Interviewer: The target is a putative calpain-like cysteine peptidase from Trypanozoon: MSDITYENGSPTYTGNTVLKCFRENGNGLLFRIVNDEEKKWAFYNDTKDYNMVVKVAFGKDSTVQPLGNTKMEKDTATGEFKCEVKIAPLATEMFIEGVPNGYKISYEADPIPQWKSVPT

The starting design is a 69-residue minibinder: QPPVRFILTAAQSADGEGPWARAELVLDEEALSPEEQAYYRRLFEQMRRDFREDMEKEFERYRREKRAQ

How does it sit?

Designer: All structures and binding effects here are computed predictions, not laboratory measurements. The binder's first strand pairs with a target strand, its Phe6, Leu8, Ala10 and Gln12 making backbone hydrogen bonds to target Ala109, Tyr107, Ile105 and Tyr103. From the binder's helix, Met47 rests against target Phe22, while Glu53 and Asp54 form salt bridges with target Arg23.

Interviewer: What does I7L+Q12M+Q46E+E53D do to the binder?

Designer: It is predicted to be harmful, so the starting design stays. Originally, binder Ile7, Gln12, Gln46 and Glu53 meet target Glu108, Tyr103, Asn25 and Arg23, respectively. The variant has no reliable placement, so its contacts cannot identify the cause.

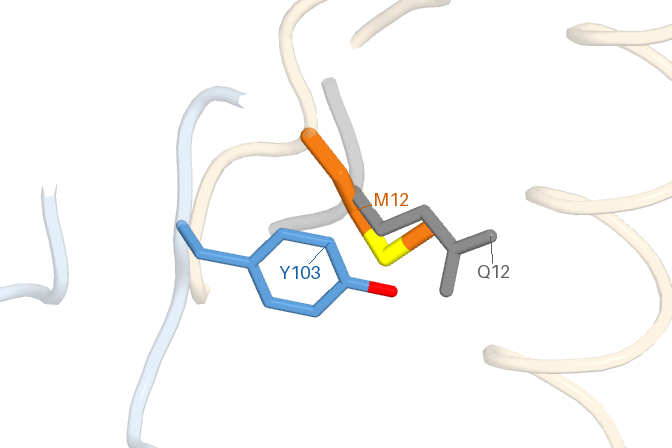
Q12M beside target Tyr103, with the old side chain gray, the new one orange and target residues blue. These views use one predicted model apiece and draw its polar contacts as dashes; some don't hold up in repeat predictions, and the text doesn't count them.

Interviewer: And Q12M alone?

Designer: That is predicted to be helpful and gives the best design so far. Methionine gives up glutamine's extra hydrogen bond to target Tyr103 but keeps the backbone pairing and packing, so a nonpolar side chain may suit that ring. Binder Tyr62 and Lys66 also gain hydrogen bonds to the target's Gly102 backbone and Asn101. The earlier setback evidently involves the other replacements.

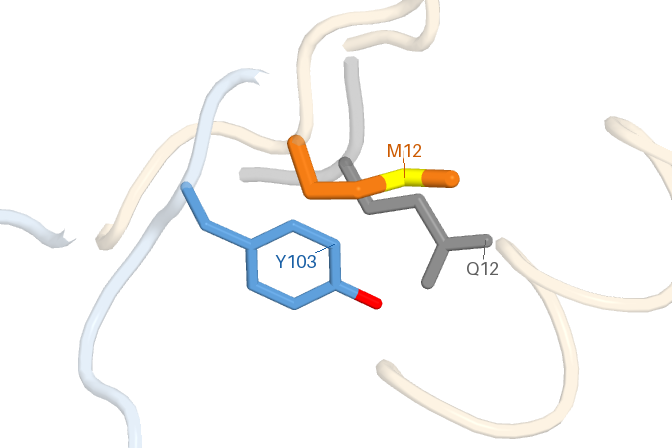
Q12M next to target Tyr103.

Interviewer: What about adding F6W+W20S+F51Y+E65K?

Designer: This variant is predicted to be very harmful and is dropped. Beforehand, binder Phe6 nestles among target Phe22, Tyr50, Ala109 and Pro111, while binder Trp20 and Phe51 touch target Lys104 and Tyr107. Reversing binder Glu65's charge near target Asp36 looks attractive, but disturbed aromatic packing may outweigh it. The new arrangement is uncertain.

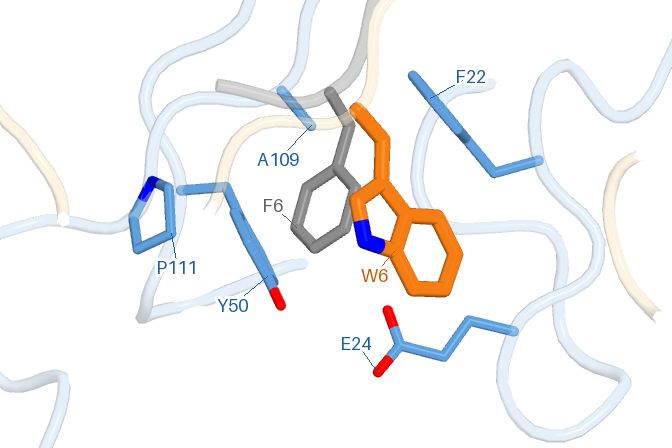
F6W among target Phe22, Glu24, Tyr50, Ala109 and Pro111.

Interviewer: How does I7A fare?

Designer: It is predicted to be harmful. Binder Ile7 only grazes target Ser106, Tyr107 and Glu108, which explains little, and the variant cannot be placed reliably. Isoleucine favors strands more than alanine does, so it may steady the pairing strand.

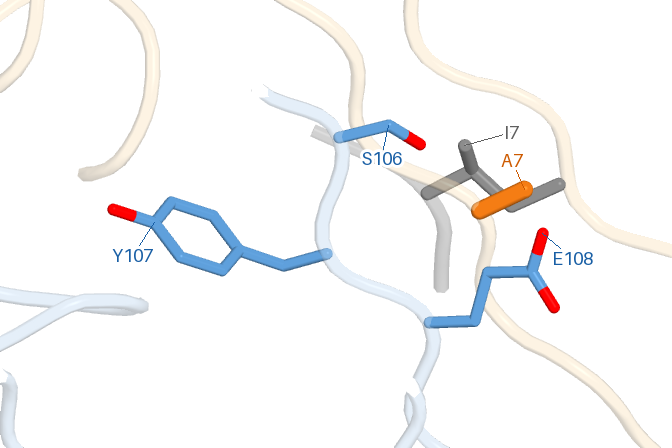
I7A opposite target Ser106, Tyr107 and Glu108.

Interviewer: And A10L+A14F+D50E+R61K?

Designer: Together they are predicted to be harmful. In the best design so far, binder Ala10 pairs with target Ile105, and the binder's loop residue Ala14 touches target Asn101. Binder Asp50 and Arg61 form salt bridges with target Arg23 and Asp36. Added bulk or altered reach could interfere, but no dependable structure shows which.

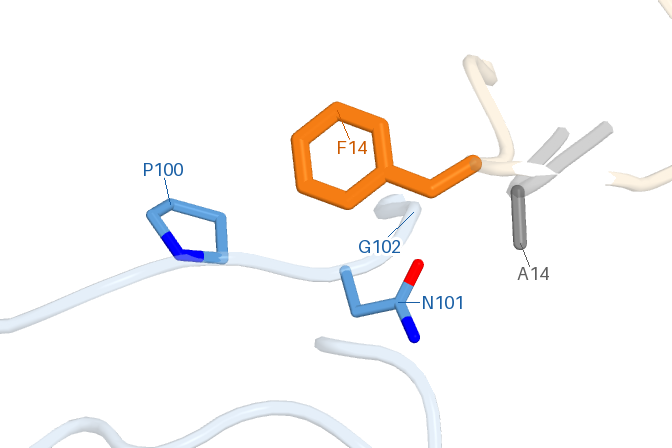
A14F near target Pro100, Asn101 and Gly102.

Interviewer: What happens with R5K?

Designer: It is predicted to be harmless, leaving things about level, and is not kept. On the first strand, lysine preserves the salt bridge to target Glu108 and adds contact with target Asp110. Either positive side chain seems to serve.

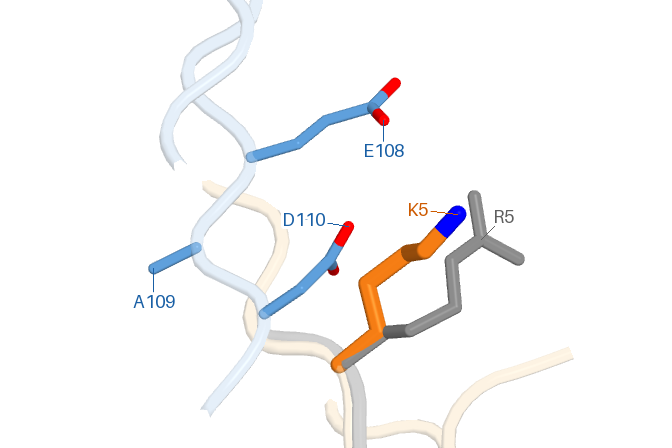
R5K with target Glu108, Ala109 and Asp110.

Interviewer: And A31L?

Designer: This too is predicted to be harmless, with no real gain, so alanine stays. Neither side chain at this loop position contacts the target consistently. Binder Asp50 and Glu53 lose their salt bridges to target Arg23, hinting that these are dispensable.

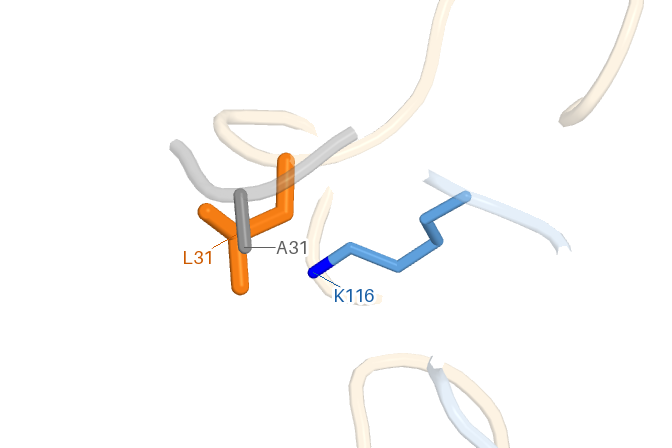
A31L and target Lys116.

Interviewer: What does F51L do?

Designer: That single replacement is predicted to be very harmful. Phe51 reaches from the binder's helix to target Tyr107, and with leucine no convincing complex emerges. Hydrophobicity alone seems insufficient; the ring's size and flat face probably matter.

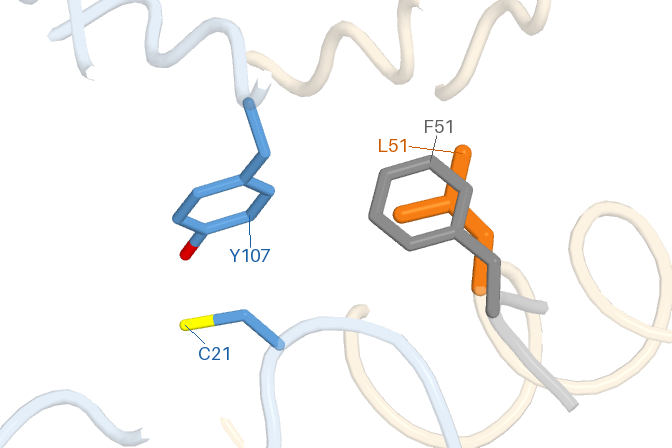
F51L beside target Cys21 and Tyr107.

Interviewer: How about F6L+L8Y+A11K+A14F?

Designer: The set is predicted to be very harmful. Binder Phe6 and Leu8 normally share target Phe22, while binder Ala11 and Ala14 touch target Lys104 and Asn101. The replacements might spoil the nonpolar fit and bring like charges together, though the variant's position is unresolved.

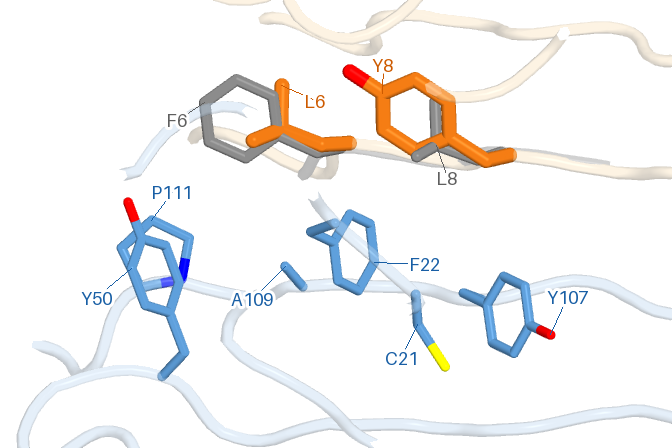
F6L+L8Y with target Cys21, Phe22, Tyr50, Tyr107, Ala109 and Pro111.

Interviewer: And P2R+A14L+E53Y+E65T?

Designer: This is also predicted to be very harmful. Before the change, binder Pro2 and Ala14 lie against target Asp110 and Asn101, binder Glu53 pairs with target Arg23, and binder Glu65 sits near target Asp36. No trustworthy arrangement follows. Leucine or phenylalanine at binder position 14 keeps accompanying setbacks, but never in isolation.

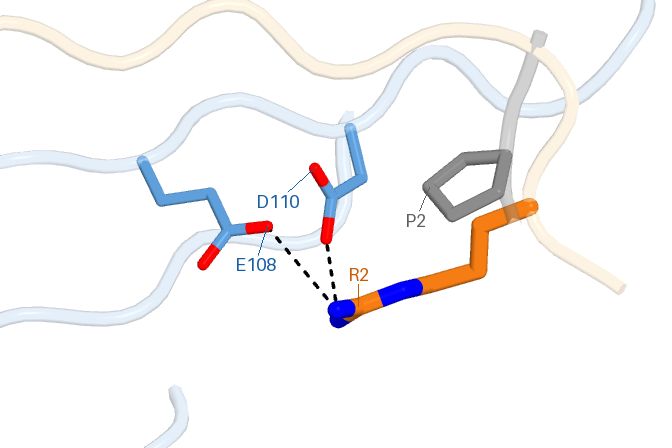
P2R near target Glu108 and Asp110.

Interviewer: What about A14P+L43I+Q46T+D50N?

Designer: It is predicted to be very helpful, and all four join Q12M in the best design so far. Binder Pro14 touches target Gly102 as well as Asn101, and may stiffen its loop. Binder Ile43 retains contact with target Glu24, and Thr46 settles against that residue where glutamine only brushed it. Binder Asn50 loses the salt bridge to target Arg23 but still lies against it and hydrogen-bonds to its backbone. Less negative charge near target Glu24 might help, although no replacement earns individual credit. The gain comes despite binder Phe6 and Thr9 losing contact with target Pro111 and Ser106.

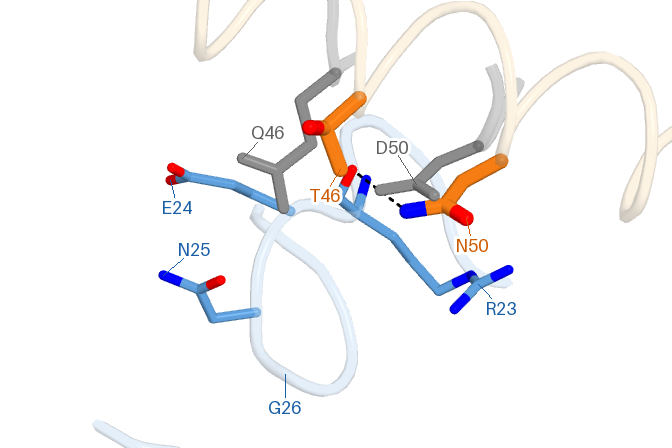
D50N+Q46T beside target Arg23, Glu24, Asn25 and Gly26.

Interviewer: And L8M+P19S+P34E+E35A?

Designer: These are predicted to be helpful, and all are carried forward. Binder Met8 keeps leucine's backbone pairing and its contacts with target Phe22 and Tyr107, and its flexible side chain also reaches target Cys21. Binder Arg61 gains contact with target Thr17. The other three positions have no lasting target contact before or after, but could affect the fold, so methionine is only a plausible cause.

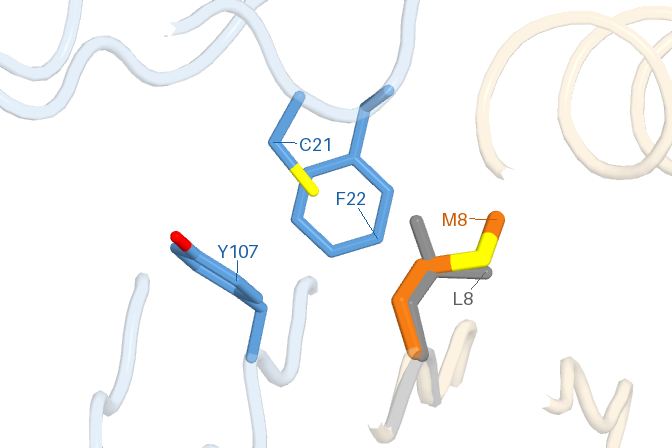
L8M among target Cys21, Phe22 and Tyr107.

Interviewer: How does F6H+P14A+N50A+Y62R compare?

Designer: It is predicted to be very harmful, and the binder's placement becomes unclear. Histidine is more polar than binder Phe6, which faces target Phe22 and Tyr50. The alanines remove the loop's proline and the amide that bonds to the backbone of target Arg23 and Glu24. Arginine replaces a ring lying against target Tyr103. Any of these could contribute.

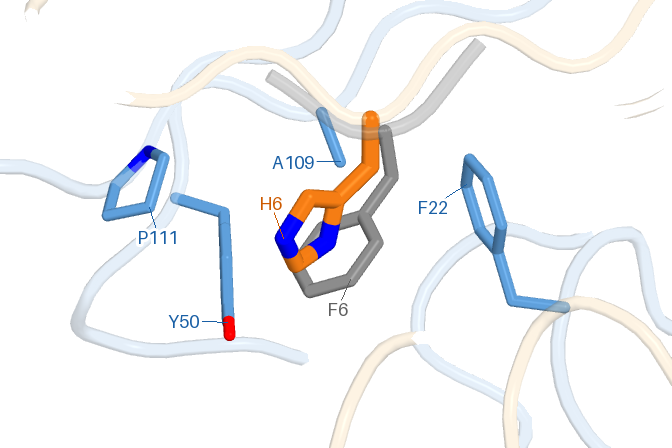
F6H with target Phe22, Tyr50, Ala109 and Pro111.

Interviewer: What of R5F+A11G+N50S+F51Q?

Designer: That combination is predicted to be very harmful. Binder Phe5 touches target Asp110 but cannot form the salt bridge to Glu108. Binder Gly11 scarcely reaches target Lys104, and binder Ser50 still touches target Arg23 but lacks asparagine's hydrogen bonds. Binder Gln51 loses the packing against target Cys21 and Tyr107, which fits the lesson of F51L without isolating the cause.

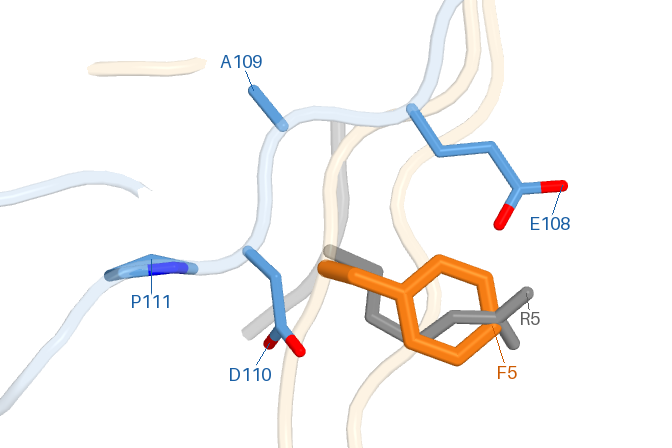
R5F near target Glu108, Ala109, Asp110 and Pro111.

Interviewer: And D54K?

Designer: The charge reversal is predicted to be harmful. This helix position trades its salt bridge with target Arg23 for hydrogen bonds to the backbone of target Lys20 and Cys21, plus nearby packing. Meanwhile, binder Phe6, Met8 and Ile43 lose touch with target Phe22, Cys21 and Glu24, respectively. A positive charge beside target Lys20 and Arg23 may shift the fit, costing more than the new contacts return.

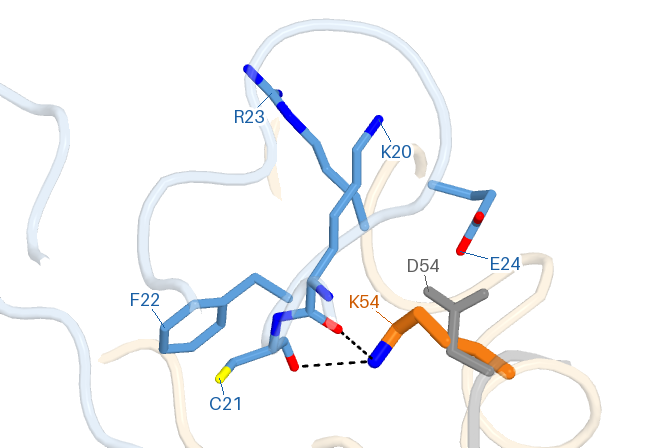
D54K alongside target Lys20, Cys21, Phe22, Arg23 and Glu24.

Interviewer: What does R61L do?

Designer: It is predicted to be harmful. Leucine on the binder's helix loses arginine's salt bridge to target Asp36 and only skims target Thr17. Binder Met8 and Phe51 also part from target Cys21. Arginine's length and charge probably help seat the helix.

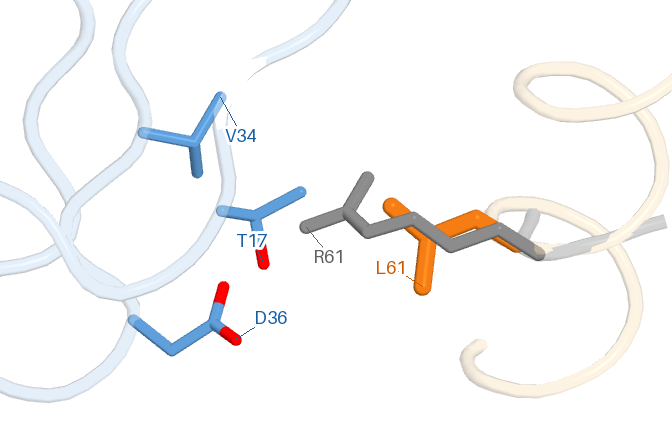
R61L with target Thr17, Val34 and Asp36.

Interviewer: Which design is best overall?

Designer: The one carrying L8M+Q12M+A14P+P19S+P34E+E35A+L43I+Q46T+D50N. It is predicted to be far better than the start, with a confidently modelled interface.

Its sequence is: QPPVRFIMTAAMSPDGEGSWARAELVLDEEALSEAEQAYYRRIFETMRRNFREDMEKEFERYRREKRAQ

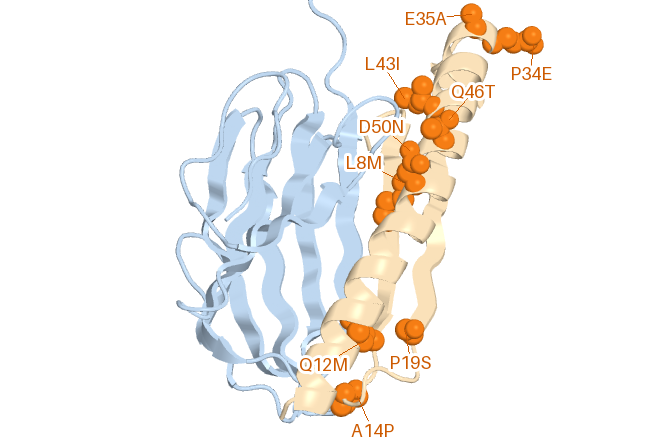
The whole final complex, with the target pale blue, the binder pale orange and side chains that differ from the start as orange spheres.

Interviewer: What does this target want from a binder?

Designer: The predictions favor a strand paired along target Tyr103 to Ala109. On that binder strand they favor arginine or lysine at 5, isoleucine over alanine at 7, and methionine at 12. Binder Phe6 and Met8 provide nonpolar cover for target Phe22, though their support comes from combined replacements, as does that for Pro14 in the following loop.

On the binder's helix, they favor Phe51 against target Cys21 and Tyr107, negative Asp54 facing target Arg23, and long, positive Arg61 facing target Asp36. Uncharged binder Ile43, Thr46 and Asn50 appear, as a group, to suit target Arg23 and Glu24.

The clearest things to avoid in the binder are losing the ring at 51, trimming 7 to alanine, reversing the charge at 54 and removing it at 61. More tentatively, the predictions disfavor replacing Phe6 or putting a bulky side chain at 14.